Researcher: The target is a helix-turn-helix transcriptional regulator from Bacillota, possibly just one domain of it, and the binder is a nanobody.

Target sequence: MDIIKVFGTNLKKYRTRMGLSQEDFADRCHMHRTYISAIECYRRSISLENIQRIADALEVDTYKLFLEE

Starting nanobody: QVQLVESGGGLVQAGDSLRLACAASGITISDYIMGWFRQAPGKEREYIARISARLGFTYYADSVKGRYTISRDNAKNTAYLQMNSLKPEDTANYYCAAVKSGVGPVREEDYDYWGQGTQVTVSS

This is the structural model for those sequences.
Amino acid sequence: MDIIKVFGTNLKKYRTRMGLSQEDFADRCHMHRTYISAIECYRRSISLENIQRIADALEVDTYKLFLEE
Amino acid sequence: QVQLVESGGGLVQAGDSLRLACAASGITISDYIMGWFRQAPGKEREYIARISARLGFTYYADSVKGRYTISRDNAKNTAYLQMNSLKPEDTANYYCAAVKSGVGPVREEDYDYWGQGTQVTVSS
Repeated sequence: MDIIKVFGTNLKKYRTRMGLSQEDFADRCHMHRTYISAIECYRRSISLENIQRIADALEVDTYKLFLEE
Repeated sequence: QVQLVESGGGLVQAGDSLRLACAASGITISDYIMGWFRQAPGKEREYIARISARLGFTYYADSVKGRYTISRDNAKNTAYLQMNSLKPEDTANYYCAAVKSGVGPVREEDYDYWGQGTQVTVSS
């Protein structure tokens, strides 16, 4: 399991279902767009705190960000 | 038992404002995504607004954007819909709905609990 790829893929999936650009989503999380872009492009490992902030902003149970499918 | 009760509807004139309330019991609304829908005579039910549970993000249908504001008061366990600059086209039965946080972005079919509705009629 490539956890960076799984998380980045799920972030993109849920963010696009919300209808939000990377910039709009990053603003809601109080993060920079380039940080969100790096995660979605599998170029950044993230802290547990930021995982939880992202899950809350997506309104999704945190474990679902680590599910393949 | 979970119950959602809408109130605040009525007959108003174009340009007026109304505030709808959705009082909840049997759930704690701070854990729930709250939504407002409406159904005009002869039309399908239309999604108009929602507020997320965890971070309080709001979303609005284009037909009401800029005129309606969704909010909630967790202490009163109540969600609100402030409707400004009302038009005859806003005439409908208005429903609140709830679904527990954790499912991600939601659609109308995802809401588990629904109120009975409150009628809003806007005359010209």

Where do they meet?

Modeller: All the structures and binding effects here are computed, and none is measured. Numbering runs sequentially along each chain, without an antibody scheme. The site includes the target's loop residues E59, V60 and D61, along with helical residues such as R17, M18, R28, D56, A57 and K64. The nanobody reaches it with I33 in CDR1, several CDR2 residues, and positions 101 to 105 of CDR3.

Researcher: The starting design is our incumbent, the best so far, and each mutation I name is in the nanobody. What does G102->N do in CDR3?

Modeller: It is predicted to be deleterious. G102 makes backbone hydrogen bonds to the target's E59, D61 and K64, and the mutant has no reliable bound pose. Such a close approach may leave little room for a side chain.

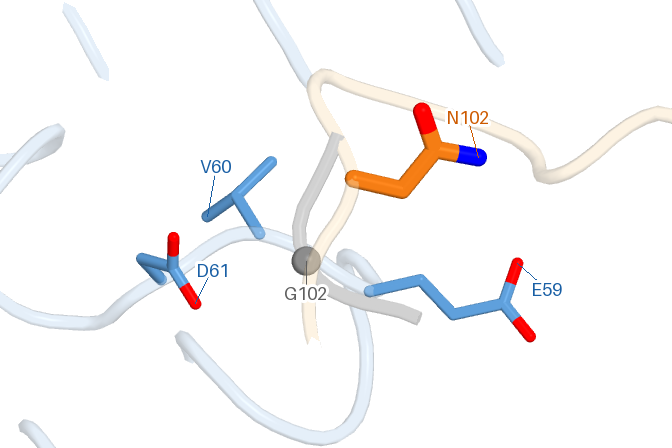
G102->N beside the target's E59, V60 and D61, with the old side chain gray, the new one orange and target residues blue. Dashes in these pictures mark polar contacts in a single prediction; some don't hold up in repeat predictions, and the text doesn't count them.

Researcher: And P105->F, further along that loop?

Modeller: This is also predicted to be deleterious. Proline rests against the target's R17 and M18, whereas the phenylalanine mutant cannot be placed with confidence. A broad aromatic ring may suit that patch poorly.

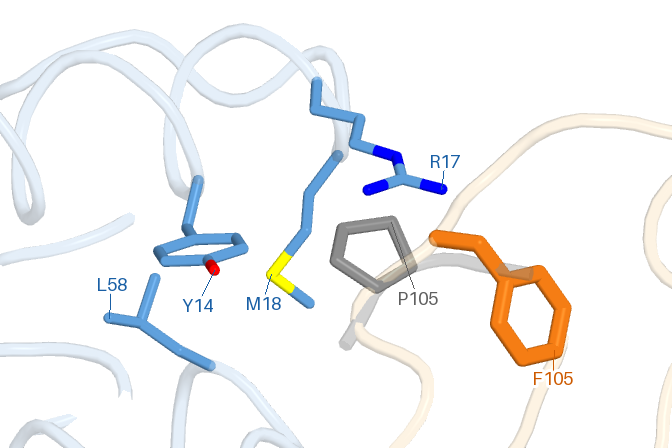
P105->F with the target's Y14, R17, M18 and L58.

Researcher: What about R54->L in CDR2, with G102->D and P105->I?

Modeller: The combination is predicted to be deleterious, and its pose is uncertain. Leucine cannot make R54's salt bridges to the target's D56 and D61, and aspartate puts a negative charge where G102 meets the acidic loop. The proline contact changes too, so no single cause stands out.

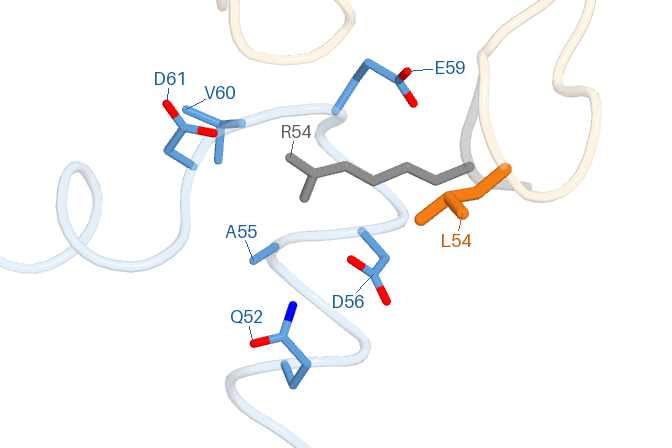
R54->L, laid onto the incumbent's pose, near the target's D56, E59 and D61.

Researcher: How does A53->R in CDR2 fare?

Modeller: The predicted effect is deleterious. A53 hydrogen-bonds to the target's E59 through its backbone, and no dependable pose emerges with arginine. A positive charge looks attractive beside these acids, but the long side chain may not fit.

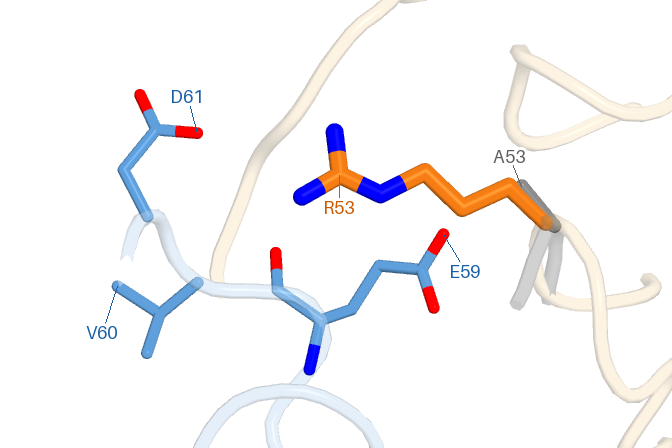
A53->R, laid onto the incumbent's pose, near the target's E59, V60 and D61.

Researcher: What happens with P105->V?

Modeller: Valine is predicted to be deleterious, and leaves the binding mode unresolved. It is near proline in size, so bulk is an unlikely explanation. Its branch next to the backbone may sit badly against the target's R17 and M18.

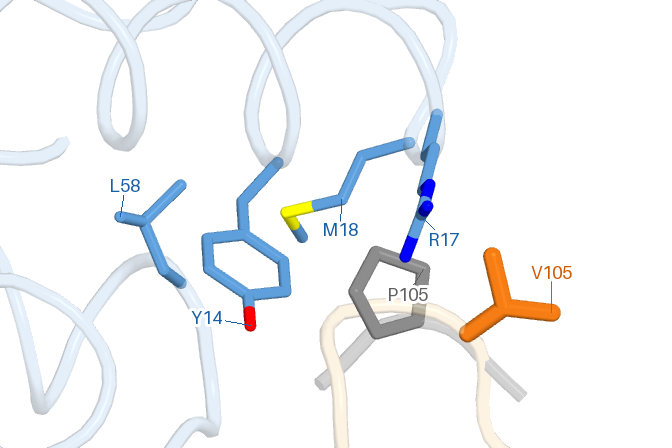
P105->V with the target's Y14, R17, M18 and L58.

Researcher: Take Y59->S in CDR2, with S101->N and V103->D in CDR3.

Modeller: Together they are predicted to be strongly beneficial, and this mutant becomes the incumbent. S101 contacted only the target's E59, while N101 packs against E59 and V60 and hydrogen-bonds to D56 and the V60 backbone. V103 offered a backbone bond to E59; D103 instead forms a salt bridge with the target's K64 and a backbone bond to R17. The nanobody's S59 just brushes the target's R28, where tyrosine had no stable contact. The added polar pairings plausibly help, though no mutation can be credited alone.

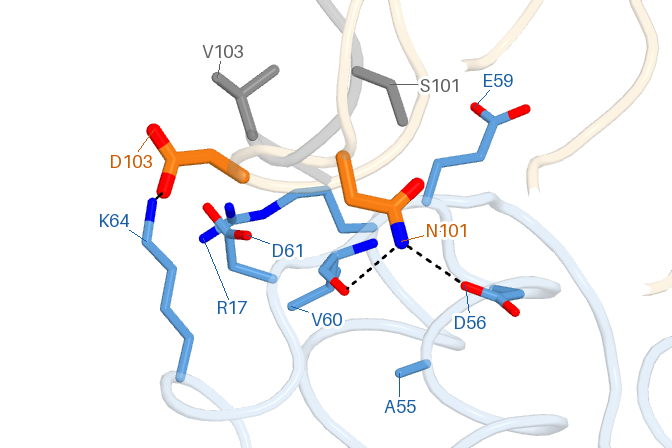
V103->D and S101->N among the target's R17, D56, E59, V60 and K64.

Researcher: On that background, what do G102->N, G104->L and P105->G do?

Modeller: They are predicted to be strongly deleterious, with no trustworthy pose. Both original glycines bond backbone to backbone with the target's E59. Adding side chains there while removing the rigid proline could reshape this whole stretch of CDR3.

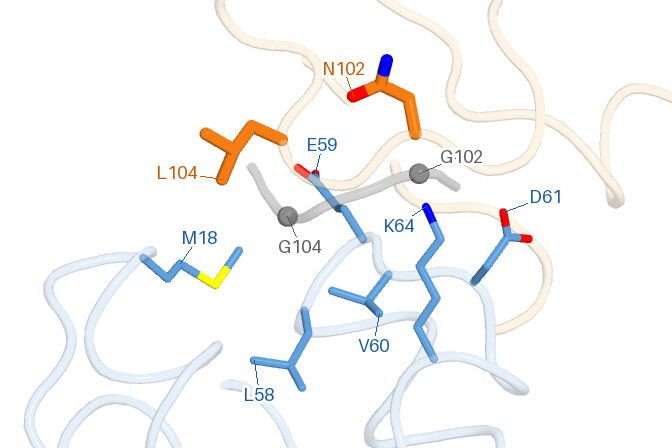
G102->N and G104->L, laid onto the incumbent's pose, near the target's E59, V60 and D61.

Researcher: And F57->L and T58->I in CDR2, plus G104->N?

Modeller: A strongly deleterious effect is predicted. In the incumbent, F57 lies across the target's R28, C29, R53, D56 and A57, T58 makes a backbone bond to R28, and G104 one to E59. The mutant does not dock convincingly, so I cannot tell which change matters.

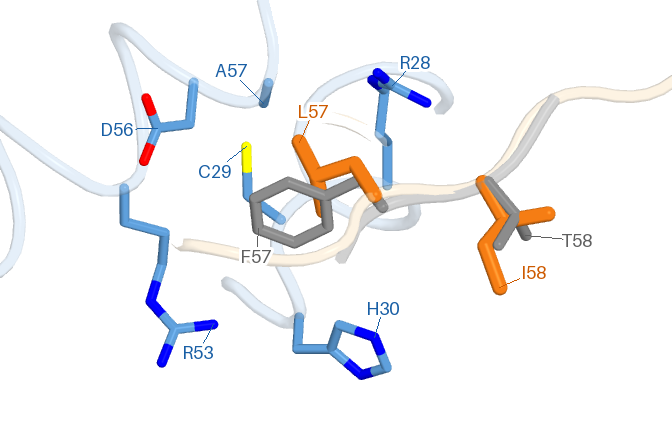
F57->L and T58->I, laid onto the incumbent's pose, near the target's R28, C29, R53 and A57.

Researcher: What of R54->T, with D103->Y and V106->Y in CDR3?

Modeller: That set is predicted to be strongly deleterious, and its placement is unclear. It removes the charges behind the salt bridges from R54 to the target's D56 and from D103 to the target's K64. It also adds a large ring at V106, whose backbone bonds to E59. Any of these could contribute.

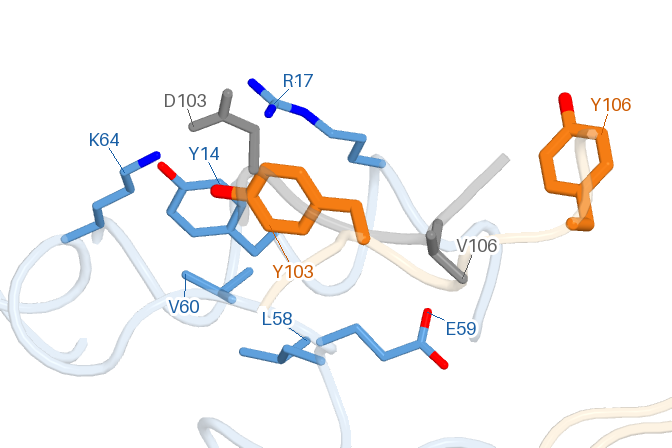
D103->Y and V106->Y, laid onto the incumbent's pose, near the target's R17, E59 and K64.

Researcher: How about R54->P, F57->D and G104->F?

Modeller: This mutant is likewise predicted to be strongly deleterious and lacks a credible pose. Proline cannot pair with the target's D56 as arginine does, aspartate brings a like charge near that same acid, and phenylalanine may crowd the backbone contact with E59. Their effects cannot be separated.

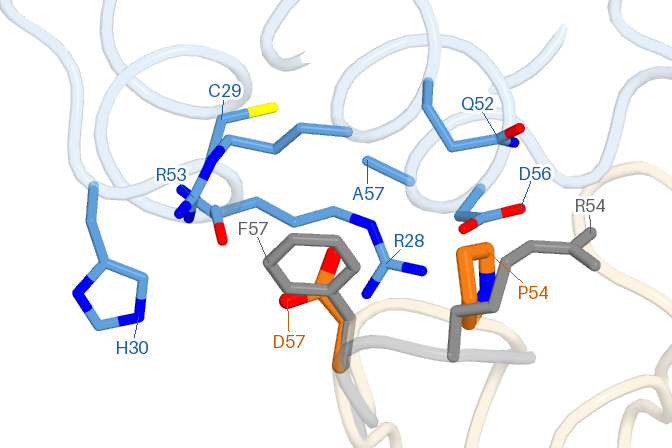
F57->D and R54->P, laid onto the incumbent's pose, near the target's R28, Q52, D56 and A57.

Researcher: What does F57->P do by itself?

Modeller: It is predicted to be beneficial, and joins the incumbent. Proline keeps the packing against the target's R28 and A57 but gives up C29, R53 and D56. Elsewhere, the nanobody's S52 gains a hydrogen bond to E59, its R50 comes close to the like-charged R28, and its L55 and P105 lose contact with the target's R53 and R17, respectively. These contacts do not clearly explain the gain; proline may steady CDR2 in a useful shape.

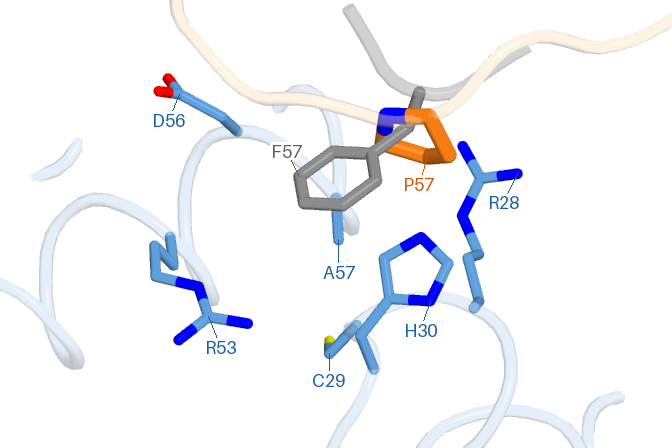
F57->P with the target's R28, C29, R53, D56 and A57.

Researcher: With that proline in place, what about R50->K and R54->N in CDR2, and G104->A?

Modeller: The prediction is strongly deleterious, with no well-defined complex. In the incumbent, R50 and R54 form salt bridges with the target's E59 and D56, respectively. Lysine keeps the charge but changes its geometry, asparagine drops it, and alanine adds a methyl beside the backbone bond to E59. Each is a possible cause.

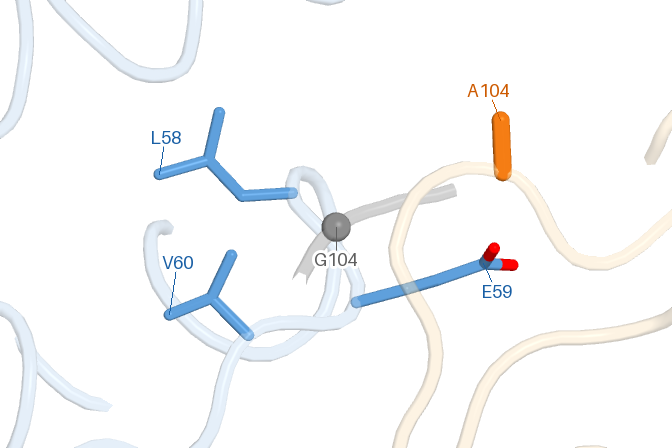
G104->A, laid onto the incumbent's pose, near the target's L58, E59 and V60.

Researcher: And N101->R?

Modeller: Arginine is predicted to be strongly deleterious. N101 hydrogen-bonds to the target's D56 and nestles against E59 and V60, while R101 only packs on D61. Neighbouring G102 also loses its backbone bond to E59. I infer that a compact fit matters more here than a charge opposite to the target's.

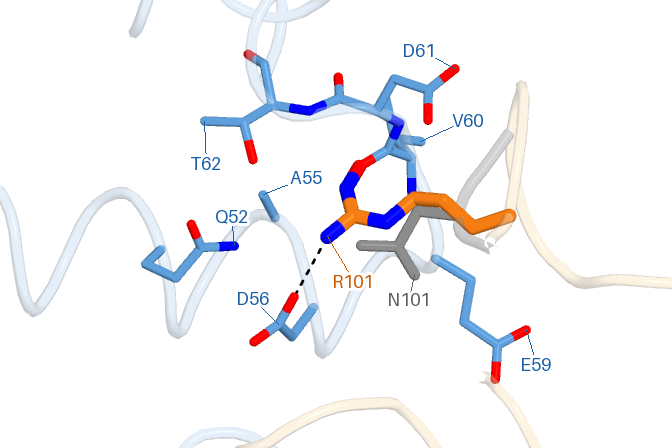
N101->R with the target's D56, E59, V60 and D61.

Researcher: What is the effect of R54->Y, S59->K and G104->I?

Modeller: It is predicted to be strongly deleterious, and the pose is unreliable. The nanobody's S59 now hydrogen-bonds to the target's R28, where lysine could be repelled. But the mutant also gives up the charge that pairs with D56 and replaces a glycine against E59, so repulsion is only one candidate.

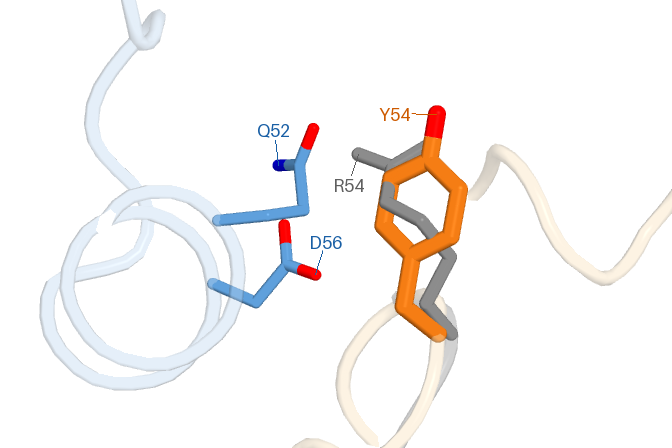
R54->Y, laid onto the incumbent's pose, near the target's Q52 and D56.

Researcher: How does P105->L compare?

Modeller: It is predicted to be neutral, and the incumbent keeps proline. P105 now touches only the target's M18, while leucine reaches both R17 and M18. The nanobody's S52 and V106 gain packing on E59, but V106 loses its backbone bond there, so the changes may offset each other. Proline is evidently not essential, although the valine and phenylalanine results come from a different background.

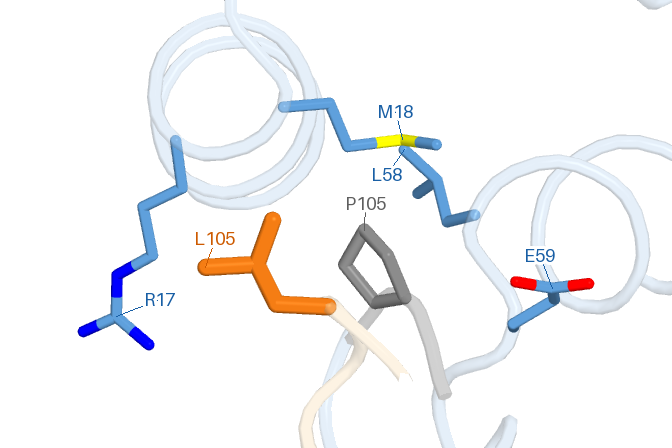
P105->L with the target's R17, M18, L58 and E59.

Researcher: What about A53->V, N101->Q and G102->S?

Modeller: They are predicted to be strongly deleterious, even though many contacts survive. V53 packs on the target's D56, which alanine only grazed. Q101 retains asparagine's partners, and S102 keeps glycine's backbone bonds and adds bonds to the target's K64. However, D103 loses its salt bridge to K64, S52 trades its bond to E59 for one to the D56 backbone, and R54 stops packing on D56. New contacts may come at the expense of better ones.

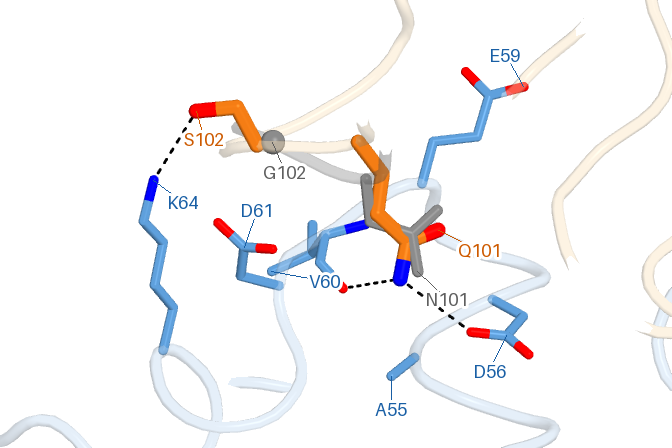
N101->Q and G102->S with the target's D56, E59, V60, D61 and K64.

Researcher: And R54->S alone?

Modeller: That single mutation is predicted to be strongly deleterious, leaving no convincing pose. Arginine lies along the target's Q52 and D56 and forms a salt bridge with D56, whereas serine has neither the reach nor the charge. This isolates the position and suggests that losing R54 also contributes in the combined mutants.

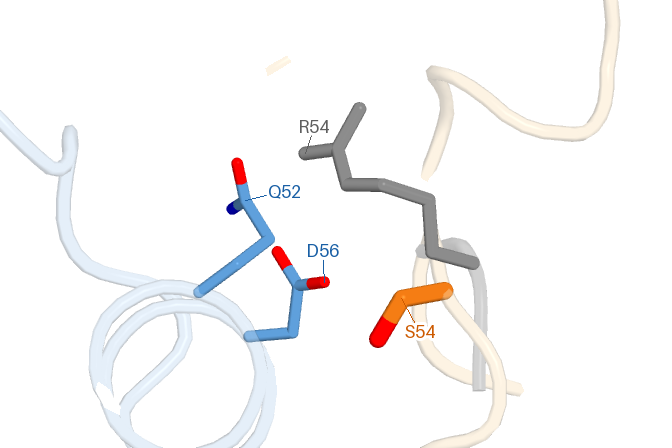
R54->S, laid onto the incumbent's pose, near the target's Q52 and D56.

Researcher: What do I33->A in CDR1, D103->Y and P105->M give?

Modeller: A strongly deleterious prediction, with the binding mode undetermined. Alanine shortens the side chain that packs on the target's E59, tyrosine cannot form a salt bridge with K64, and methionine alters the contact with M18. Their shares are unknown.

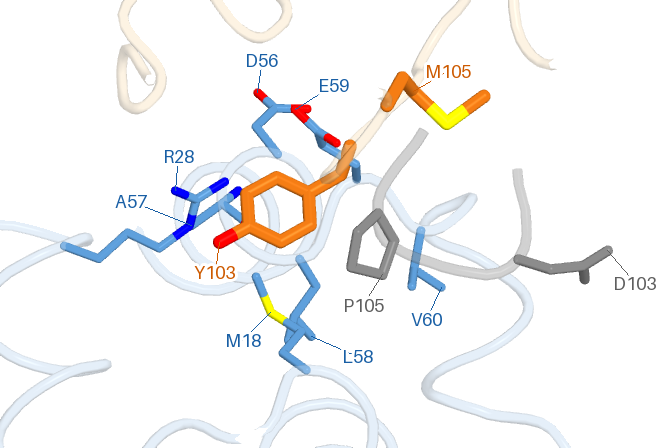
D103->Y and P105->M, laid onto the incumbent's pose, near the target's M18, L58, E59 and V60.

Researcher: And I33->M?

Modeller: Methionine is predicted to be strongly deleterious, and the mutant cannot be positioned reliably. Both residues are hydrophobic, so isoleucine's branched shape may be what supports the target's E59 or the neighbouring nanobody loops.

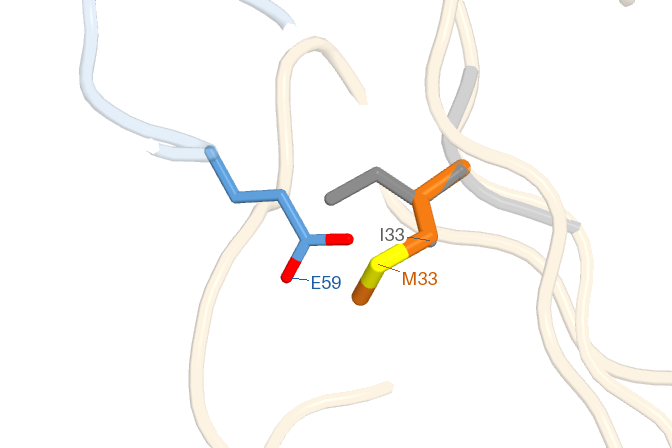
I33->M, laid onto the incumbent's pose, near the target's E59.

Researcher: Which design comes out best overall?

Modeller: The one carrying F57->P, Y59->S, S101->N and V103->D. It is predicted to be strongly beneficial relative to the start, and its interface is modelled with confidence.

Final nanobody: QVQLVESGGGLVQAGDSLRLACAASGITISDYIMGWFRQAPGKEREYIARISARLGPTSYADSVKGRYTISRDNAKNTAYLQMNSLKPEDTANYYCAAVKNGDGPVREEDYDYWGQGTQVTVSS

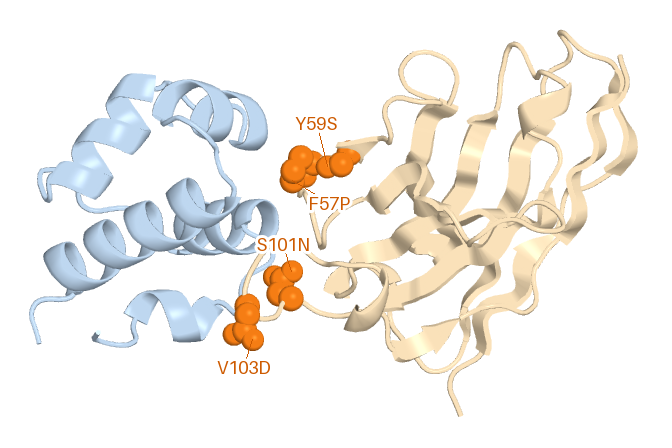
The final complex, with the target pale blue, the nanobody pale orange and side chains that differ from the start as orange spheres.

Researcher: What does this target want from a binder?

Modeller: The predictions favor an interface built around the target's E59. The nanobody surrounds it with branched I33, positively charged R50, polar S52, and the backbones of G102, G104 and V106. Glycine looks safest at 102 and 104, though 104 changes only alongside other mutations.

On either side, the predictions favor complementary charges, with R54 facing the target's D56 and D103 facing its K64. A compact amide at nanobody position 101 fits between the target's D56 and V60. Near the target's R28, proline at nanobody position 57 is preferred to phenylalanine, and a small serine at 59 supplies a hydrogen bond. Proline or leucine at 105 covers the target's M18.

They disfavor giving up either flanking salt bridge, crowding the CDR3 backbone, and placing arginine at 53 or 101 merely because the target is acidic there. Extra contacts alone are a poor guide to predicted binding.